Side-chain edits to a nanobody modelled against a fibronectin type-III domain of usherin

The site on this fibronectin type-III domain of human usherin posed a problem of mixed chemistry. Its strands and flanking loops presented aromatic and aliphatic side chains beside charges of both signs, so a binder had to cover nonpolar surface without stranding polar groups away from water. All structures and binding effects described here were computed, and none is an experimental finding.

Target sequence: EVSPPDLWAVSATQMNVCWSPPTVQNGKITKYLVRYDNKESLAGQGLCLLVSHLQPYSQYNFSLVACTNGGCTASVSKSAWTMEALPE

Starting nanobody: QVKLQESGGGLVQPGGSLRLSCASSVPISSFKFMGWYRQAPGKQRELVAGILSSGGTSYADSVKGRFTISRDDAKNTVFLQMNSLTTEDTAVYYCNAVLKIGDDDYPYWGQGTQVTVSS

A model of the two together, with the target as the first chain:
């Protein structure tokens, strides 16, 4: 079972997505992916990914995918808001 | 009120080293995340290095093996040791700390410190 990532906004357009390795891995983790907005971003073997080019004051749902040579497991999603930007 | 104060920036030649410090007005054990970001002119801010309260660290690929993030809870300070600097490391470096209470995050930022790598 893969836990959802921790999320916090860095700016109006950027979200930091961080996690701990799964407690039960059933093998060696070969990669992590972050899913949001029907996209996947490769995080490699790292424990954080800074997701950029998001919209200000918008809610995004993120899930973590952890993979071994035996396959991949996705977490449930967790949501967070980006920061507000200056009005235009 | 949480305040973060960066120091250690400056002008350095390629191949040189700098050590950035970020002192916090509150215990850094309170933060779930502390990290260093940088922004060069005309570019988006990027995460350089981060350290989680669990002790896990993360680094941008461009700085792996050259930069080391560390924390000293007794001094309420996070450090970024930067070795083998190149002109591509020139940027304003920002300290960031995140206090997470329940589902809410409270990010705090320093004012930034300029690092300039040039001959």
């Amino acid at each position: 079972e893969v836990s959802p990532p921790d999320l916090w906004a860095v700016s109006a357009t950027q979200m930091n997505v961080c996690w701990s390795p799964p407690t039960v891995q059933n093998g060696k983790i070969t990669k992590y992916l972050v899913r949001y907005d029907n996209k996947e971003s490769l995080a490699g073997q790292g424990l954080c990914l800074l997701v950029s080019h998001l919209q200000p004051y918008s809610q995004y749902n993120f899930s973590l995918v952890a993979c071994t040579n035996g396959g991949c497991t996705a977490s449930v999603s967790k949501s967070a808001w980006t920061m507000e930007a200056l009005p235009e | 009120q949480v305040k973060l104060q960066e120091s250690g920036g400056g002008l350095v030649q390629p191949g040189g080293s700098l050590r950035l410090s970020c002192a916090s007005s509150v215990p850094i054990s309170s933060f779930k995340f502390m990290g260093w970001y940088r922004q060069a002119p005309g570019k988006q801010r990027e995460l350089v290095a981060g350290i989680l309260s669990s002790g896990g660290t993360s680094y941008a690929d461009s700085v792996k093996g050259r930069f080391t993030i560390s924390r000293d809870d007794a001094k309420n300070t996070v450090f970024l040791q930067m070795n083998s600097l190149t002109t591509e490391d020139t940027a304003v470096y920002y300290c960031n700390a995140v206090l997470k209470i329940g589902d809410d995050d409270y990010p705090y930022w320093g004012q930034g410190t300029q690092v300039t790598v040039s001959s």

Residues were numbered sequentially along each chain, without an antibody numbering scheme. In the starting model, the nanobody's CDR1 placed K32 in a salt bridge with target D6 and F33 against target W8 and C18. In CDR3, V98 also lay against target W8, while K100 sat near the similarly charged target K78. Framework residues Y37, R45, L47 and W109 together met target V10, Q14 and L50. Each mutant was made from, and compared with, the best design so far, called the reference. Edits always refer to the nanobody.

1. The D103Q mutant was judged likely to bind about as well as the reference. In CDR3, D103 had made no persistent contact, and the glutamine only grazed target K78. Removing a charge so peripheral to the interface apparently mattered little, and the edit was not kept.

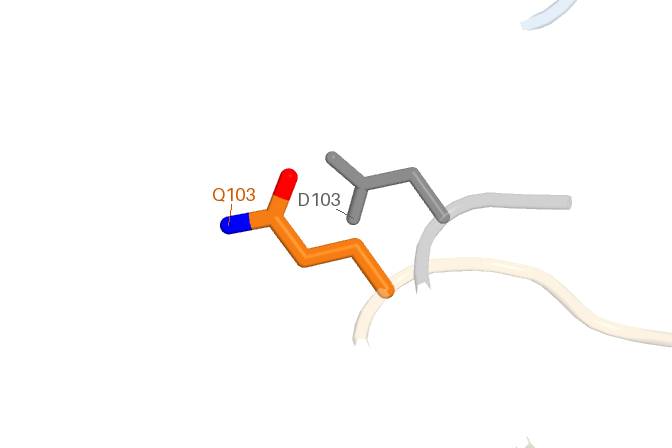
Close-up of D103Q, with no target residue near enough to draw; close-ups show the old side chain in gray, the new one in orange and target residues in blue. These views use one predicted model apiece and draw its polar contacts as dashes; the text follows the consensus of the predictions, so the two can differ.

2. In simulations, the S58I, K100N, P107L mutant was predicted to bind less favorably than the reference. S58 in CDR2 had brushed target L47 and C48, K100 had been near target K78, and P107 in CDR3 had lacked a lasting contact. The mutant could not be placed reliably, so any relief of the repulsion between the lysines could not be assessed. It was discarded.

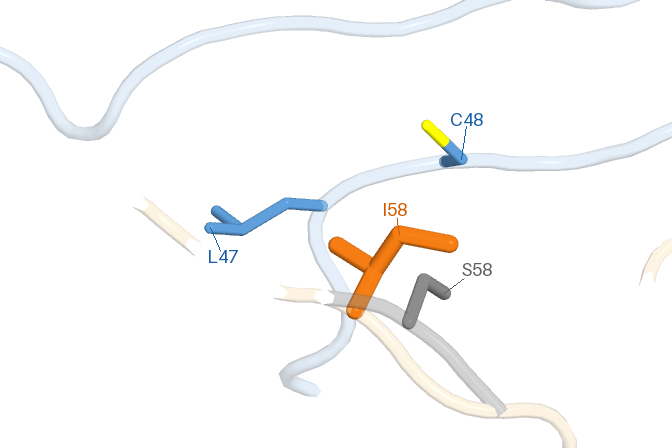
Close-up of S58I with target L47 and C48.

3. Relative to the reference, L52F made the predicted interaction neither stronger nor weaker. The CDR2 leucine had only skimmed target W19, whereas the phenylalanine lay against target C18, W19, L47 and C48. There was room for a ring, but the contacts did not explain why it brought no gain. Leucine stayed.

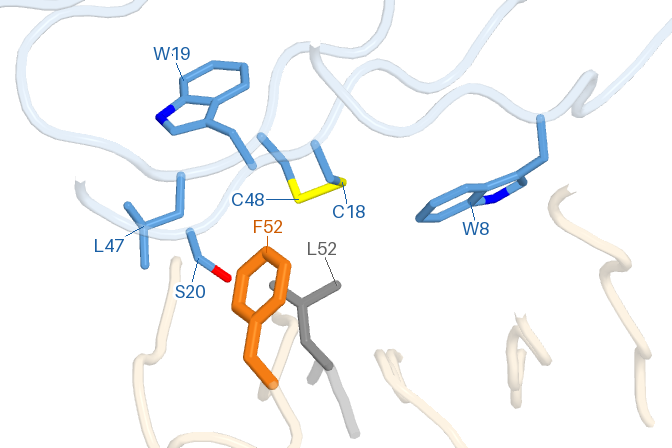
Close-up of L52F with target W8, C18, W19, S20, L47 and C48.

4. Next to the reference, the F33Y, S58Y, V98D mutant was predicted to bind worse, and it was dropped. No dependable model of the complex emerged. F33 and V98 had both covered target W8, and adding a hydroxyl and a carboxylate beside that ring may have been costly. The larger side chain at 58, facing target L47 and C48, could also have contributed.

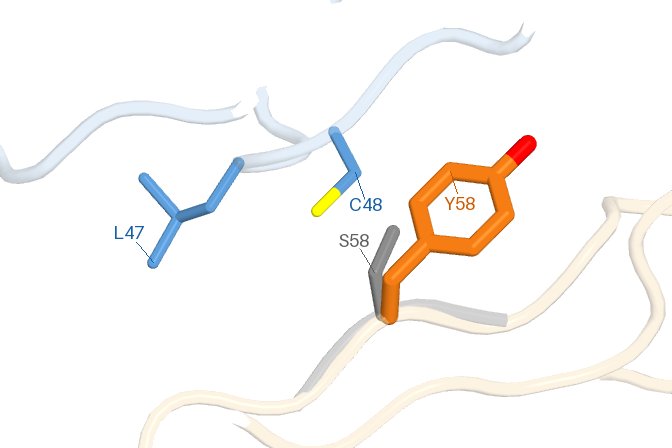
Close-up of S58Y with target L47 and C48, the mutant laid onto the earlier design's pose.

5. The K32R, F33L, S58I mutant versus the reference: the mutant was expected to bind more weakly. Arginine preserved the charge that had paired with target D6, but leucine removed the ring that had met target W8 and C18, and isoleucine removed the hydroxyl at 58. With the binding geometry unresolved, no single edit could be blamed, and none was kept.

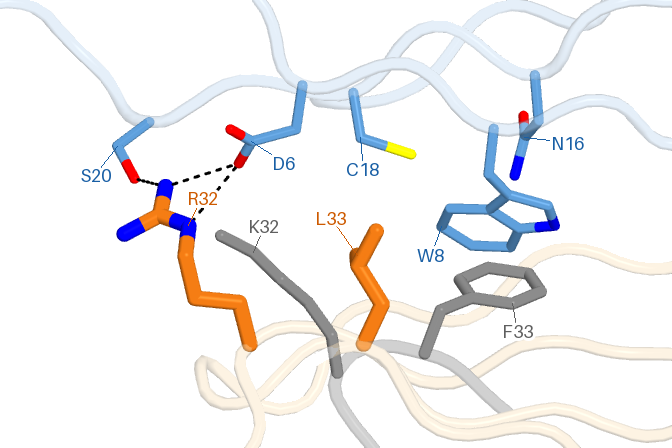
Close-up of F33L and K32R with target D6, W8, N16, C18 and S20.

6. For predicted binding, the combination of L52M, S58I and K100N was harmful. It altered the light CDR2 contacts with target W19, L47 and C48 and removed a CDR3 charge, and the resulting placement was uncertain. Every mutant carrying S58I had now lost ground, though always alongside other edits. The starting design remained the reference.

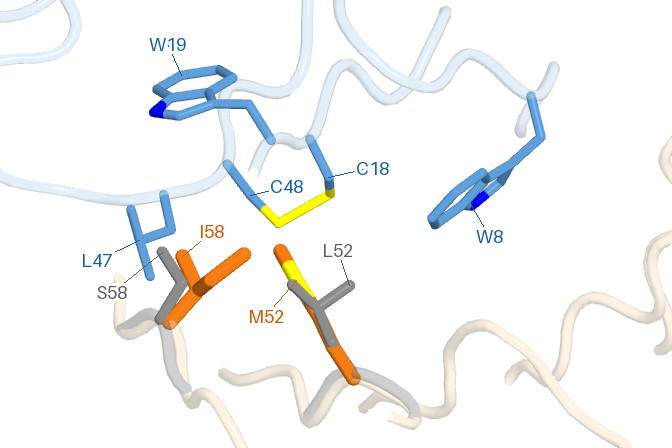
Close-up of S58I and L52M with target W8, C18, W19, L47 and C48, the mutant laid onto the earlier design's pose.

7. The F33W, T57M, S58H mutant was judged likely to bind far more avidly than the reference. W33 kept the contacts with target W8 and C18 and also reached C48. M57 in CDR2 grazed target L47, where threonine had made no regular contact. H58 replaced the serine's glancing touch with a hydrogen bond to the backbone of target L47 and close contact with C48. A compact ring with polar nitrogens plausibly suited this mix of backbone and nonpolar surface, although no edit was tested alone. All three were carried forward.

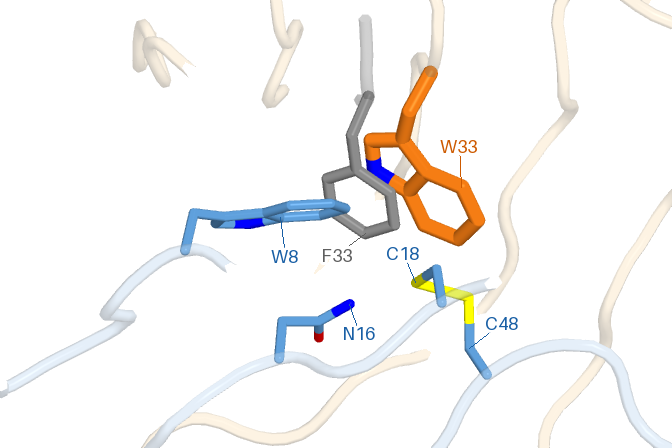
Close-up of F33W with target W8, N16, C18 and C48.

8. In simulations, the W33F, N96L, D103Q mutant was predicted to bind more favorably than the reference, and replaced it. The restored F33 still met target W8, C18 and C48, so that reach did not require tryptophan. At the base of CDR3, L96 rested against target W8, to which N96 had hydrogen-bonded. Nanobody Y37 gained a hydrogen bond to that tryptophan and a contact with target V10. Position 103 lost a backbone hydrogen bond to target K78, and K100 lost the salt bridge it had by then formed with target D6. Better nonpolar cover of W8, with Y37 taking over the polar role, may have outweighed these losses.

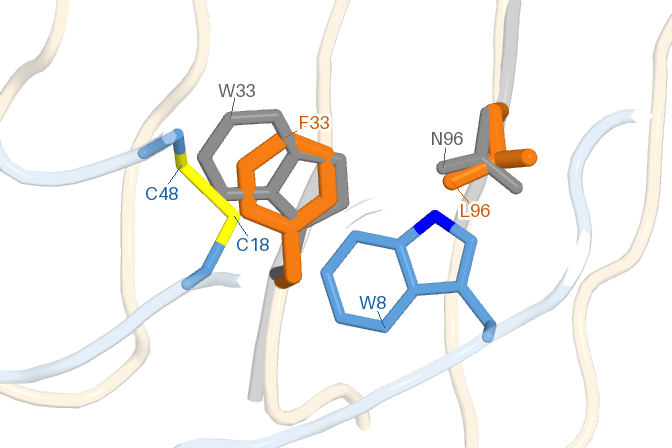
Close-up of W33F and N96L with target W8, C18 and C48.

9. Relative to the reference, S54A, L96Y and K100P together made the predicted interaction much weaker. In CDR2, alanine gave up the hydrogen bond from S54 to target S20. Y96 only skimmed target W8, A9 and V10, suggesting a poorer fit than leucine, and P100 held no contact. Nanobody Y37 lost its hydrogen bond to target W8. New contacts elsewhere, including K32 against the same tryptophan, did not compensate, and the mutant was discarded.

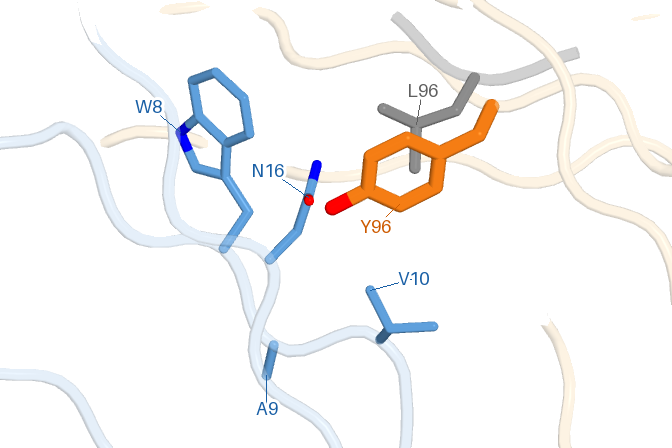
Close-up of L96Y with target W8, A9, V10 and N16.

10. Next to the reference, the D105S mutant was predicted to bind better. In CDR3, D105 had formed a salt bridge with target K78 but also lay close to the negative target D6. The serine lightly touched target D6, L7 and W8. Nanobody K100 regained its salt bridge with D6 and settled against that residue, while K32 lost its close packing there but kept its ionic link. Removing an acid from beside D6 thus seemed worth more than the bridge to K78. This mutant became the reference.

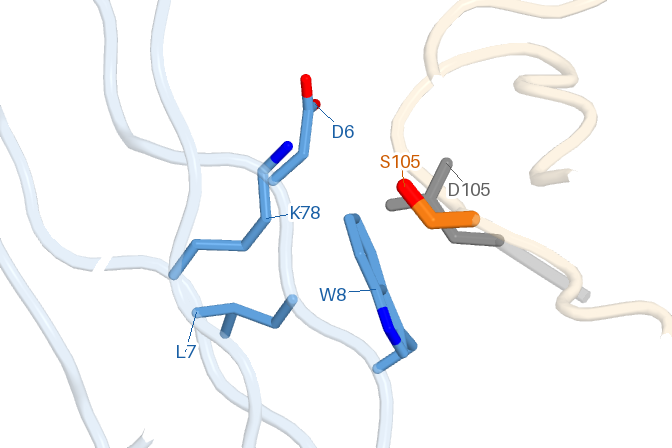
Close-up of D105S with target D6, L7, W8 and K78.

11. The V98A, K100G, S105E mutant versus the reference: the mutant was expected to bind far more weakly. A98 still met target W8, but G100 and E105 only brushed it, and the bridge from position 100 to target D6 was gone. Hydrogen bonds from nanobody Y37 to target W8 and nanobody Q44 to target T13 also disappeared. Removing a base and restoring an acid probably made CDR3 a poorer partner for D6. The edits were not retained.

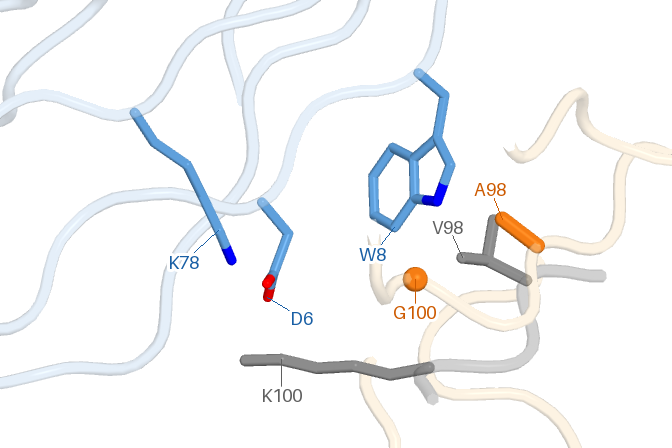
Close-up of K100G and V98A with target D6, W8 and K78.

12. For predicted binding, the set K32D, H58M and K100H was very harmful, and it was dropped. It replaced both lysines that had paired with target D6, one with an acid. Methionine also lacked the ring nitrogens of H58, which in the reference hydrogen-bonded to the backbone of target L47 and C48. These explanations remained tentative because no trustworthy arrangement of the complex was obtained.

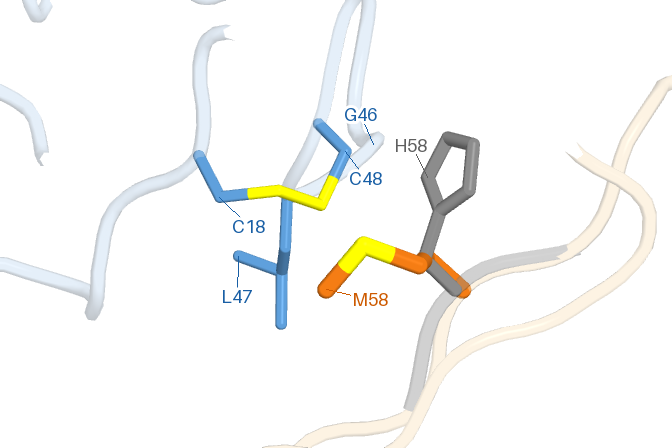
Close-up of H58M with target C18, G46, L47 and C48, the mutant laid onto the earlier design's pose.

13. The G56N, H58E, V98N mutant was judged likely to bind far less avidly than the reference. G56 in CDR2 had just reached target L47, H58 had engaged the backbone there, and V98 had covered target W8. A charged glutamate cannot donate hydrogen bonds as histidine can, and asparagine offers little nonpolar surface, but the mutant's position was too uncertain to test either idea. The reference stood.

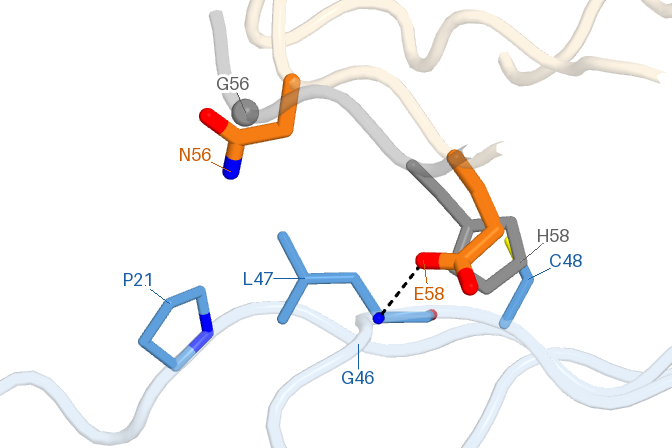
Close-up of H58E and G56N with target P21, G46, L47 and C48.

14. In simulations, the K100Y mutant was predicted to bind far less favorably than the reference. Tyrosine still lay against target D6, gained a hydrogen bond to the backbone of target L7, and removed the positive charge near target K78. However, it could not form the salt bridge with D6. Nanobody Q103 also lost a backbone hydrogen bond to K78, and P107 lost contact with target W8, both present in this reference. This single edit suggested that lysine served both to pair with D6 and to seat CDR3. K100 was retained.

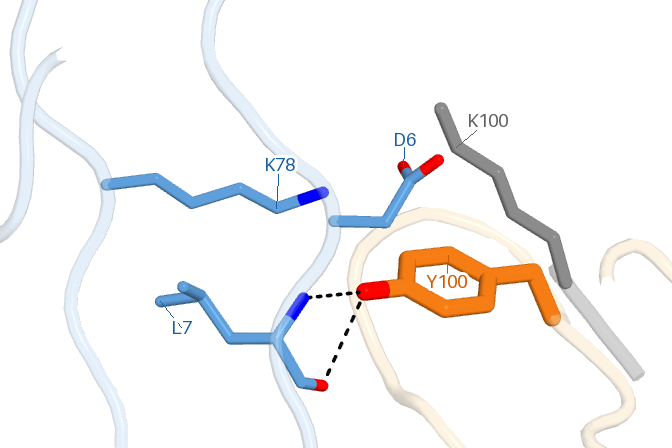
Close-up of K100Y with target D6, L7 and K78.

15. Relative to the reference, F33V, M57F and P107I together made the predicted interaction much weaker, and none was kept. The model gave no settled binding mode. Valine was probably too short to span target W8, C18 and C48 as F33 had. The loss could equally have involved P107, which had rested against target W8, or the new ring at 57 near target L47.

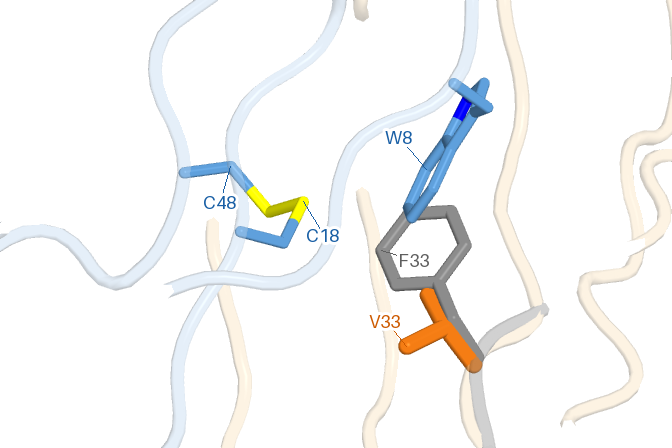
Close-up of F33V with target W8, C18 and C48, the mutant laid onto the earlier design's pose.

16. Next to the reference, the H58Q, V98L, S105Y mutant was predicted to bind much worse. Glutamine could in principle hydrogen-bond to the backbone of target L47 and C48, but it lacked the histidine's ring. The other edits enlarged side chains beside target W8 and may have crowded it. No credible placement was available to separate these effects, and the mutant was set aside.

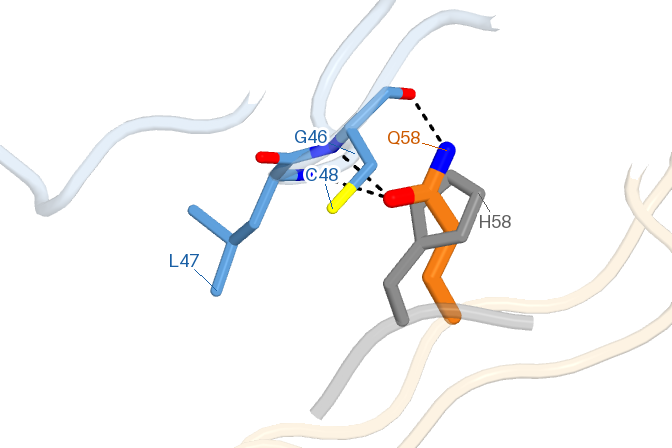
Close-up of H58Q with target G46, L47 and C48.

17. The V98G mutant versus the reference: the mutant was expected to bind more weakly. Glycine kept only a faint contact with target W8, and nanobody Y37 lost its hydrogen bond to that ring. Nanobody Q44 and R45 lost packing against target Q14 and V10, respectively, although other contacts appeared. The valine, which was retained, seemed both to cover W8 and to help position the framework.

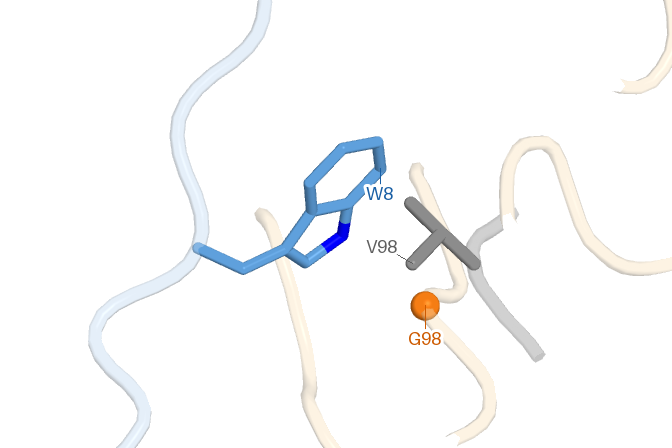
Close-up of V98G with target W8.

18. For predicted binding, the combination of L52T, L96T and V98L was very harmful. Shorter, more polar threonines replaced the leucines that had lain against target L47 and W8, while position 98 grew beside W8. Poorer nonpolar fit was a plausible cause, but the complex could not be modelled with confidence. The reference was unchanged.

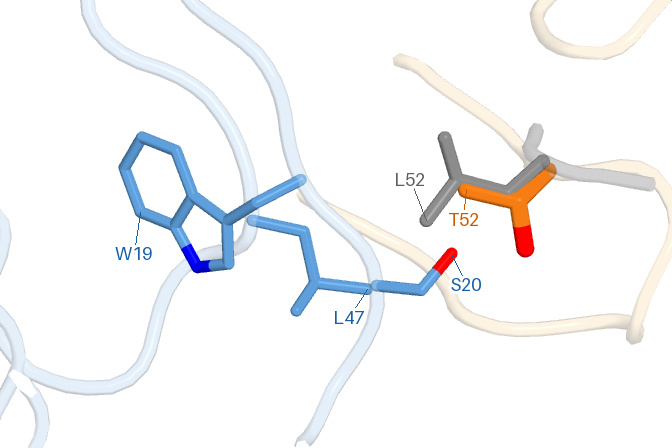
Close-up of L52T with target W19, S20 and L47.

Mutant 10 was the best design overall, differing from the start by T57M, S58H, N96L, D103Q and D105S. Its interface was modelled with confidence, and it was predicted to bind far better than the starting nanobody.

Final nanobody: QVKLQESGGGLVQPGGSLRLSCASSVPISSFKFMGWYRQAPGKQRELVAGILSSGGMHYADSVKGRFTISRDDAKNTVFLQMNSLTTEDTAVYYCLAVLKIGQDSYPYWGQGTQVTVSS

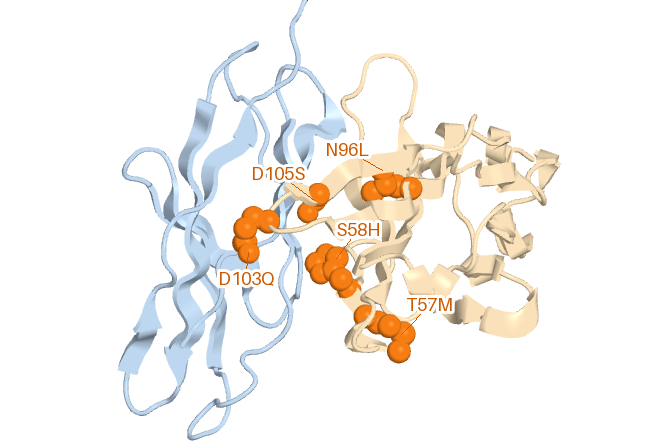
The whole final complex, with the target in pale blue, the nanobody in pale orange and side chains that differ from the start as orange spheres.

The predictions favored close nonpolar cover of target W8, supplied by an aromatic ring at nanobody position 33, leucine at 96, valine at 98 and proline at 107, with Y37 providing a hydrogen bond. Near target D6 they favored lysines at 32 and 100 and a small neutral residue at 105. At target L47 and C48 they favored histidine at 58 to engage the backbone, with a nonpolar residue at 52. Unedited framework residues Q44, R45, L47 and W109 completed the interface at target V10, T13, Q14 and C48.

Single edits argued against an acid at 105, tyrosine in place of K100, and glycine at 98. Evidence from combined edits, which was less direct, also discouraged an acid at 32, small side chains at 33, polar or larger ones at 98, and replacement of H58. Additional contacts alone, as with L52F, did not improve predicted binding.